# A minibinder against an Ustilaginaceae ABM domain-containing protein

The starting design was a 94-residue minibinder that laid a strand and a helix against an ABM domain-containing protein from Ustilaginaceae.

Target, possibly a single domain: MINLVYTLGIQAKRAAEADKIIEMLKRVAARANSDEEPDCHGYIPGRSRDDPNTTIVFEQYDNKGSDVATQKHRAGEDFQALMAQAKGLTTSIDMKFFDHV

Starting design: SDSATVRVKYNPETKTYDITQIFNGPDSFTVNIYGATEAQWEIYREELLERGFELKADGELPLEGGEEAIKRKEEFKDLAIEIAQEAAAKAAAQ

Predicted structure:
């Protein structure tokens, strides 16, 4: 059952930096939506039309009795590469929690 | 100069917390967390305390970041999201 829903808002320094983030997000999303992350129920990136520096990712997980789903997500090589580079590419990261409906 | 600040704002209508973590310095950045439950906030707060932050009565940490917080600025940038995800997962398991 989905029990963790949030958006991750990523503010890049400039549009070129957003391009790099999106390139990495495509690989992160491919793994997250695959059988490698069975408890990830959705990992959907999008780029703002009116602010090309802004990217959002909508994420849904079933964290069954522990944080196994998000631990698996964070263990991915592409996720780790994104997080390592994000500090030089971004000005802010915004996380917003939602209830699953 | 480098500094680290965490501010928390409680919304009594929704019973949720908004958390802002600001790192100031040559390569400053901000992490914002919106809509955390009390259980999520409690876990996040404990993780911050373990990492050398000191909370005041209103949830604000010491200004100018203690030497330890400054030394761990890069670690905290990467970990703020991990801490929030872990806190949410632990709260949902209860």

On the binder's third strand, Thr30, Asn32 and Tyr34 made backbone hydrogen bonds along target Thr91 to Phe97. The second helix placed binder Ile81 against target Leu8, Met83 and Ile93, with salt bridges to target Lys87 nearby. All structures, and all judgments of stronger, weaker or unchanged binding, came from computation rather than experiment. Each variant was built on the best design so far, the baseline, and compared with it.

## p.Phe29Tyr + p.Gln85His + p.Ala92Leu

Binder Phe29 grazed target Thr91, Gln85 hydrogen-bonded to target Tyr6, and Ala92 touched target Asn3. Predicted affinity was similar, and the baseline stayed. Tyr29 hydrogen-bonded to target Thr90 and Leu92 reached target Leu4, but His85 lost target Tyr6, so gains and losses may have cancelled.

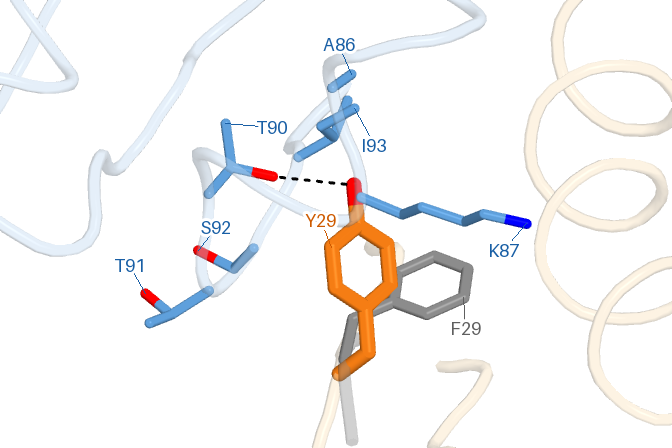
p.Phe29Tyr near target Lys87, Thr90 and Thr91, with the old side chain gray, the new one orange and target residues blue. In every panel, a dashed line is a polar contact in that particular model; the description keeps to bonds found in a majority of the models.

## p.Asp27Ser + p.Ala84Gly

Binder loop residue Asp27 formed a salt bridge with target Lys13, and helical Ala84 rested on target Met95. The variant underperformed in silico and was dropped. It could not be placed reliably; the missing charge or a helix loosened by glycine might have been responsible.

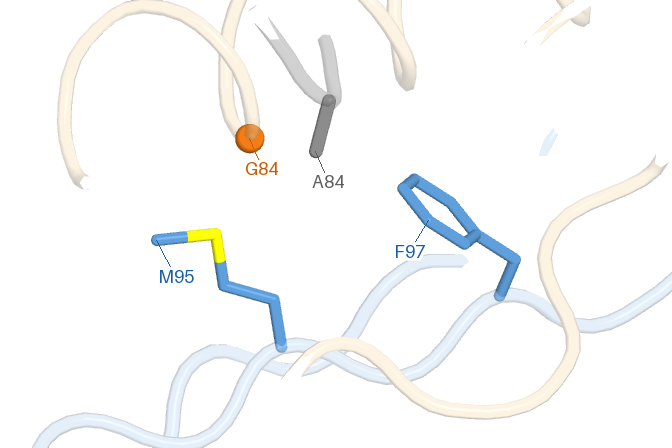
p.Ala84Gly near target Met95 and Phe97.

## p.Gln85Asp + p.Ala93Ile

Binder Gln85 contacted target Tyr6 and Met95, and Ala93 met target Gly65. Predicted binding hardly moved, so neither mutation was kept. Asp85 lay against target Arg74 and Ile93 against target Asp67, apparently an even trade.

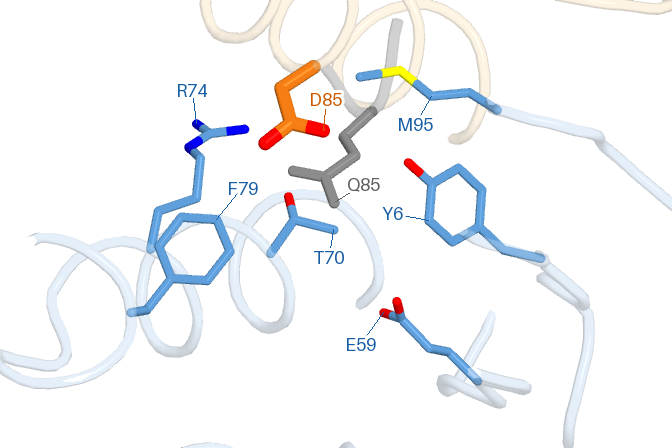
p.Gln85Asp among target Tyr6, Arg74 and Met95.

## p.Ile33Phe + p.Ala89Glu

Binder Ile33 touched target Phe97, and Ala89 sat against target Asn63 and Asp67. The variant roughly tied in silico and was not adopted. In a shifted pose, Phe33 still met target Phe97. Glu89 formed a salt bridge with target Arg74, perhaps offset by repulsion from target Asp67.

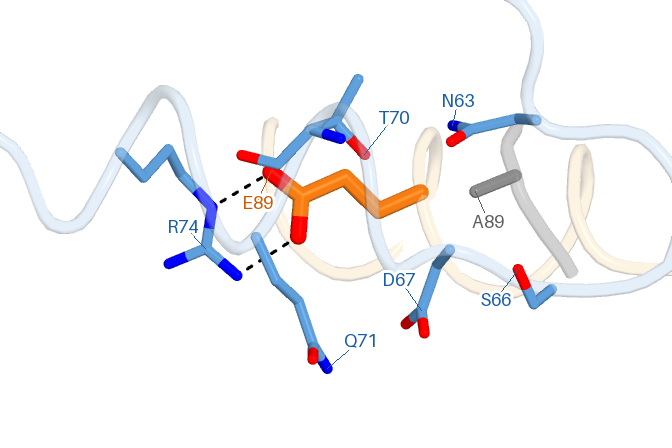
p.Ala89Glu near target Asp67, Thr70 and Arg74.

## p.Lys77Arg

Lys77, on the binder's second helix, leaned on target Lys87. The mutation was predicted to boost binding greatly and entered the baseline. Arg77 kept the same charge and partner. Arginine offers a broader surface and more hydrogen-bond donors, but the contacts did not explain the gain.

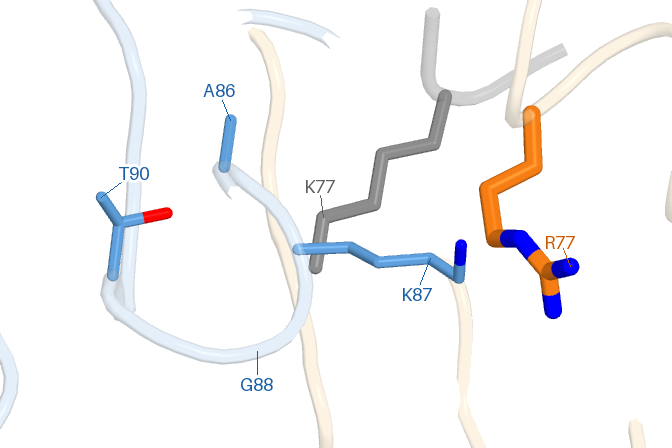
p.Lys77Arg beside target Lys87 and Gly88.

## p.Thr30Ile + p.Tyr34Met + p.Gly35Met

Binder Thr30 and Tyr34 paired with the target strand, the tyrosine also covering target Asp94 and Lys96, while Gly35 grazed target Phe97. Predicted affinity was far lower, and the variant was discarded. No dependable pose emerged. Losing the aromatic ring was one plausible cause, though no mutation was isolated.

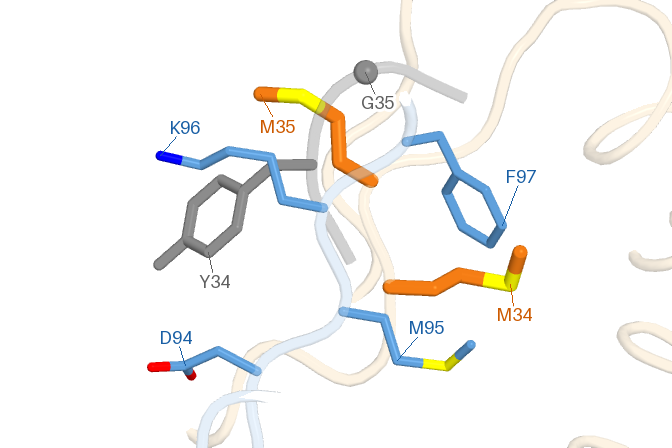
p.Tyr34Met + p.Gly35Met, laid onto the earlier pose, along target Asp94 to Phe97.

## p.Lys71Glu

Binder Lys71, in the second helix, had no steady target partner. Reversing its charge was predicted to diminish binding, so lysine stayed. Glu71 had no partner either, leaving the loss unexplained by contacts.

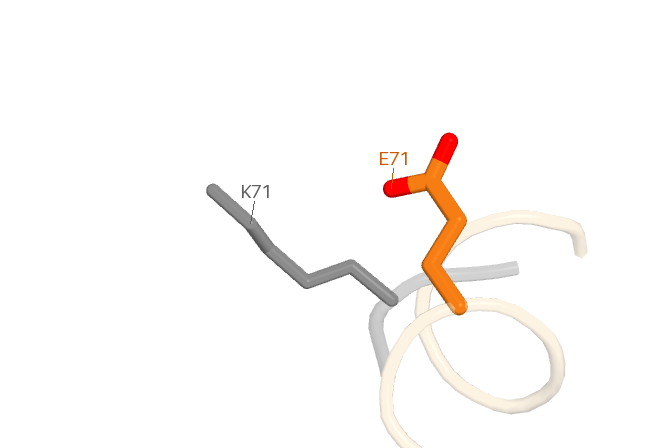
p.Lys71Glu, with the old binder laid onto the new pose and no target residue nearby.

## p.Phe29Lys + p.Arg77Lys

Binder Phe29 now rested on target Ile93, and Arg77 on target Lys87. The variant underperformed badly in silico and was dropped. Its pose was uncertain. Undoing the favorable arginine probably hurt, and placing a charge beside hydrophobic target Ile93 may have added to the cost.

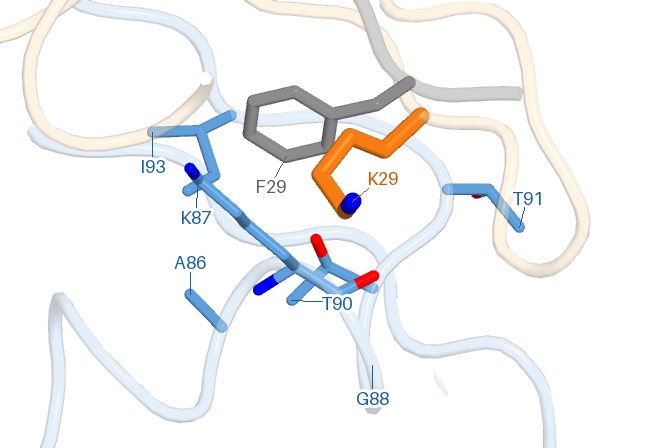
p.Phe29Lys near target Lys87, Thr90 and Ile93.

## p.Ile33Leu + p.Gln85Met

Binder Ile33 contacted target Phe97, while Gln85 hydrogen-bonded to target Tyr6 and touched target Met95. Predicted affinity was higher, and both mutations were kept. Leu33 turned to target Met95, and Met85 settled among target Tyr6, Thr70, Arg74, Phe79 and Met95. A flexible nonpolar chain may have filled this partly aromatic site better than an amide, though either mutation could have supplied the gain.

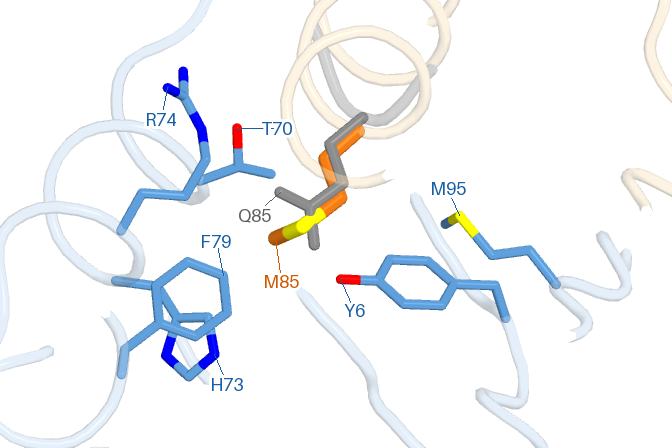
p.Gln85Met among target Tyr6, Thr70, Arg74, Phe79 and Met95.

## p.Ile81Val + p.Met85Val + p.Ala88Phe

Binder Ile81 touched target Leu8, Met83, Ile93 and Met95, Met85 filled the neighboring site, and Ala88 met target Phe97. The set was predicted to diminish binding sharply and was rejected. Val81 only brushed target Ile93, Val85 retained just target Met95, and Phe88 stayed on target Phe97, which lost its backbone bond to binder Tyr34. The valines were probably too short, and the added ring may have crowded the strand.

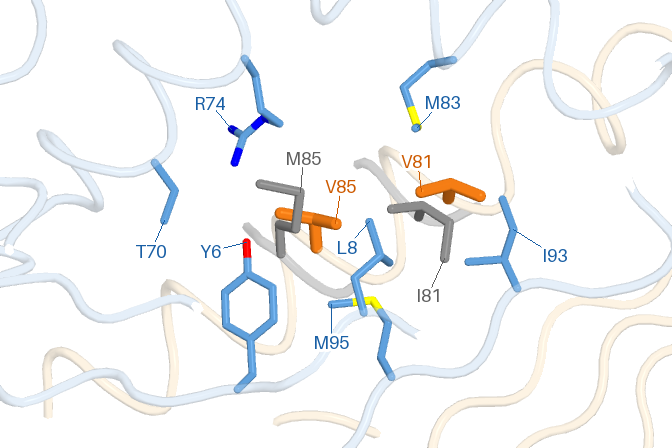
p.Met85Val + p.Ile81Val facing target Tyr6, Leu8, Met83, Ile93 and Met95.

## p.Val31Leu + p.Lys73Ile

Binder strand residue Val31 scarcely reached target Ile93, and helical Lys73 made no lasting contact. The variant outperformed the baseline in silico and replaced it. Leu31 packed against target Ile93 while Ile73 stayed off the interface, making leucine's extra reach the likelier, though unproven, cause.

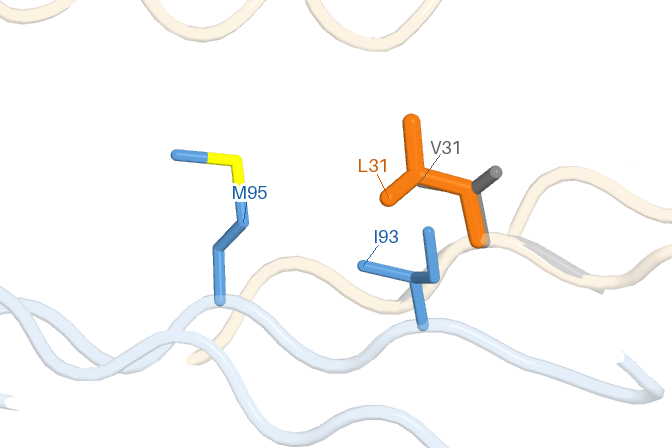
p.Val31Leu beside target Ile93 and Met95.

## p.Asp78Glu + p.Ala89Leu

Binder Asp78 grazed target Lys87, while Ala89 touched target Asp67 and made a backbone hydrogen bond to target Asn63. Predicted affinity was much lower, and neither mutation was kept. Glu78 gained a salt bridge to target Lys87, but Leu89, against target Asp67 and Thr70, lost the hydrogen bond. Binder Ala92 also left target Asn3, suggesting that leucine's bulk displaced the helix end.

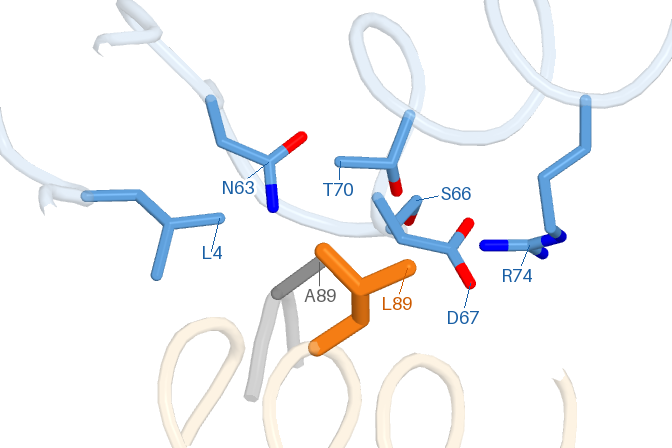
p.Ala89Leu near target Asn63, Asp67 and Thr70.

## p.Leu33Ile + p.Glu86Ala

Binder Leu33 lay on target Met95, and Glu86 sat near the like-charged target Asp67. The variant underperformed by a wide margin in silico and was set aside. Ile33 touched target Met95 and Phe97, and Ala86 skimmed target Arg74. The helix end lost target Asn63 and Asn3, which may have outweighed any relief of repulsion.

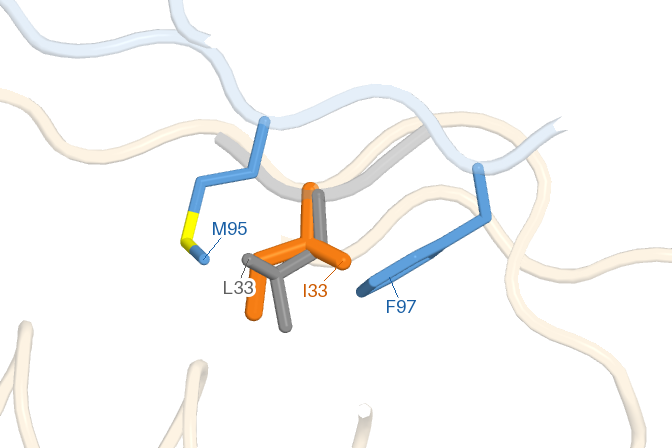
p.Leu33Ile beside target Met95 and Phe97.

## p.Lys15Gly + p.Ile81Leu

Binder Lys15, on the second strand, had no regular target contact, while Ile81 met target Met83 and Ile93. The pair was predicted to boost binding and was carried forward. Gly15 remained uninvolved and Leu81 kept the same partners, so the contacts gave no explanation. Leucine's greater preference for helices may have helped.

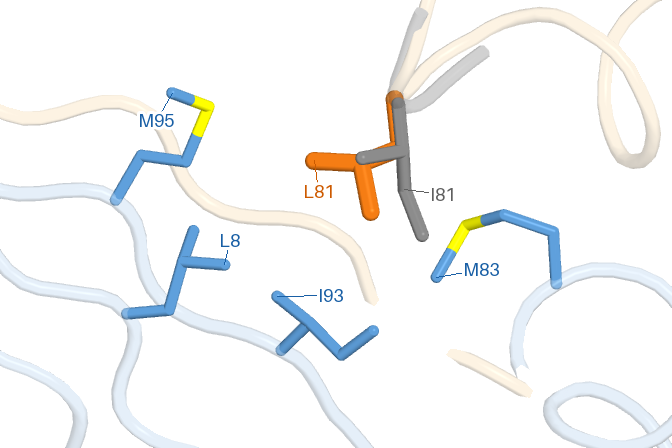
p.Ile81Leu facing target Leu8, Met83, Ile93 and Met95.

## p.Ser28Pro + p.Asp58Asn + p.Pro62Val

Binder loop residue Ser28 brushed target Thr90 and Thr91; Asp58 and Pro62 had no steady partners. Predicted affinity was higher, and all three mutations joined the baseline. The new residues made little or no contact, but binder Phe29 gained target Thr90, Glu74 formed a salt bridge with target Lys87, and Arg77 hydrogen-bonded to that lysine's backbone. Proline may have steadied the loop leading into the binding strand.

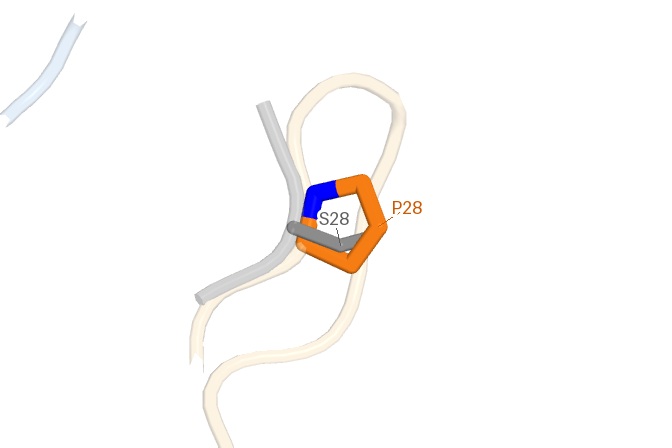
p.Ser28Pro, with no target residue close enough to draw.

## p.Phe29Trp + p.Asn32Tyr

Binder Phe29 lay along target Thr90 to Ile93, and Asn32 hydrogen-bonded to target Asp94. Computed binding was about level, and the baseline stood. Trp29 gained a hydrogen bond to target Thr90, while Tyr32 lost the one to target Asp94. Backbone pairing survived, which may explain the tolerance.

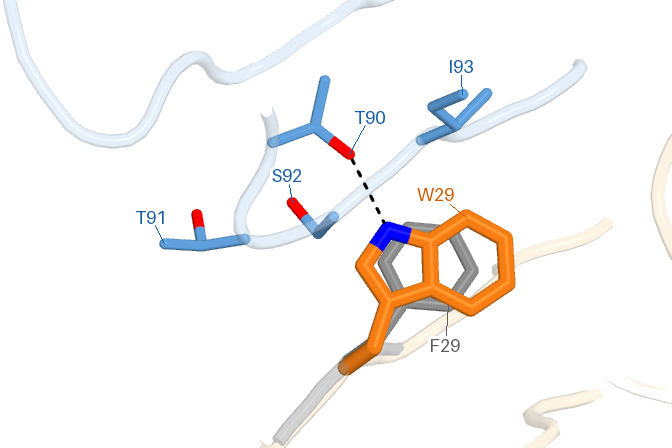
p.Phe29Trp along target Thr90 to Ile93.

## p.Thr30Ile + p.Ala36Asp

Binder Thr30 paired with target Thr91 and Ile93, and Ala36 just reached target Phe97. Predicted affinity was essentially unchanged, and neither mutation was adopted. Asp36 rested on target Phe97, and Ile30 preserved the pairing, suggesting that this position worked mainly through its backbone.

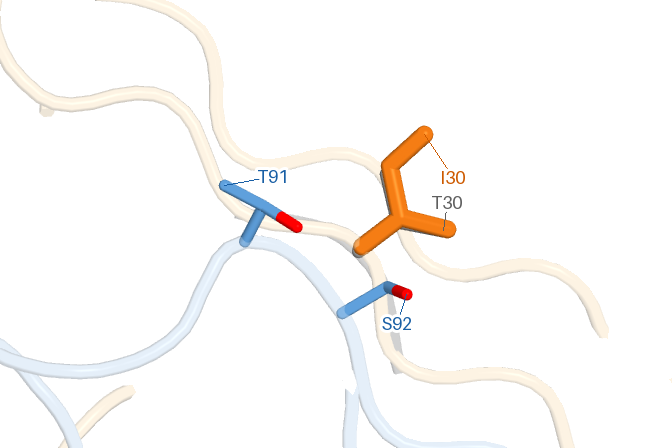
p.Thr30Ile beside target Thr91 and Ser92.

## p.Leu31Asn + p.Glu86Tyr

Binder Leu31 pressed against target Ile93, and Glu86 remained near target Asp67. The pair was predicted to diminish binding greatly and was discarded. Asn31 only skimmed target Ile93 and Asp94, Tyr86 hardly reached target Arg74, and binder Asn32 lost its backbone bond to target Ile93. A polar residue probably suited this hydrophobic spot poorly, although losing Glu86 could also have mattered.

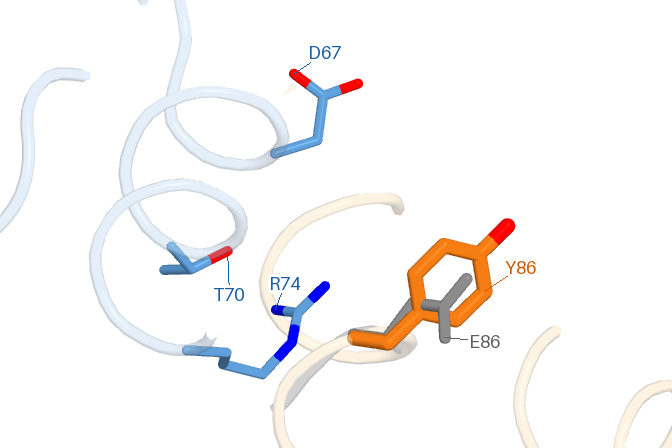
p.Glu86Tyr near target Asp67, Thr70 and Arg74.

## p.Leu31Val + p.Ala92Gly

Binder Leu31 contacted target Ile93, and Ala92 met target Asn3. The variant underperformed heavily in silico, leaving the baseline in place. Both smaller residues nearly lost their partners, so reduced packing was the likely cause, perhaps compounded by glycine fraying the helix.

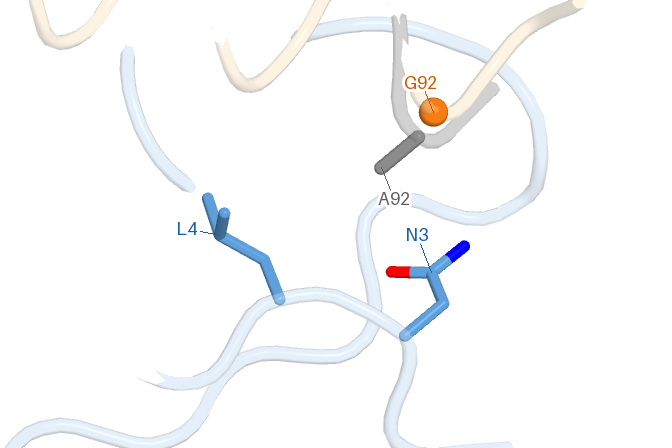
p.Ala92Gly near target Asn3 and Leu4.

## The best design

The baseline established by p.Ser28Pro + p.Asp58Asn + p.Pro62Val was best overall, with a confidently modelled interface and far higher predicted affinity than the start. It also carried p.Lys15Gly + p.Val31Leu + p.Ile33Leu + p.Lys73Ile + p.Lys77Arg + p.Ile81Leu + p.Gln85Met.

Final sequence: SDSATVRVKYNPETGTYDITQIFNGPDPFTLNLYGATEAQWEIYREELLERGFELKANGELVLEGGEEAIKRIEEFRDLALEIAMEAAAKAAAQ

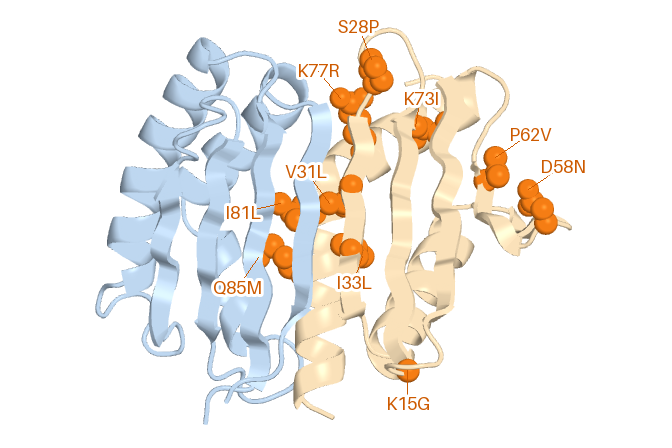
The final complex, with the target pale blue, the binder pale orange and side chains that differ from the start as orange spheres.

## What this target wants

The predictions favored a binder strand paired with target Thr91 to Phe97 through the backbone of positions 30, 32 and 34. They accepted any of phenylalanine, tyrosine or tryptophan at binder position 29. Beside this pairing they favored nonpolar side chains with enough reach: Leu31 on target Ile93, Leu33 on target Met95, Leu81 on target Met83 and Ile93, and Met85 against target Arg74 and Phe79. Each arrived with other mutations; only binder Arg77, which joined Glu74 and Asp78 around target Lys87, was a predicted gain on its own.

The predictions disfavored variants that shortened binder positions 31, 81 or 85 to valine, put asparagine at 31 or lysine at 29, replaced Tyr34, introduced glycine into the binding helix, or placed leucine at 89, all tested in combination. They also favored keeping binder Lys71, despite its lack of a partner, and Glu86, since both variants that removed its apparent charge conflict had much lower predicted affinity.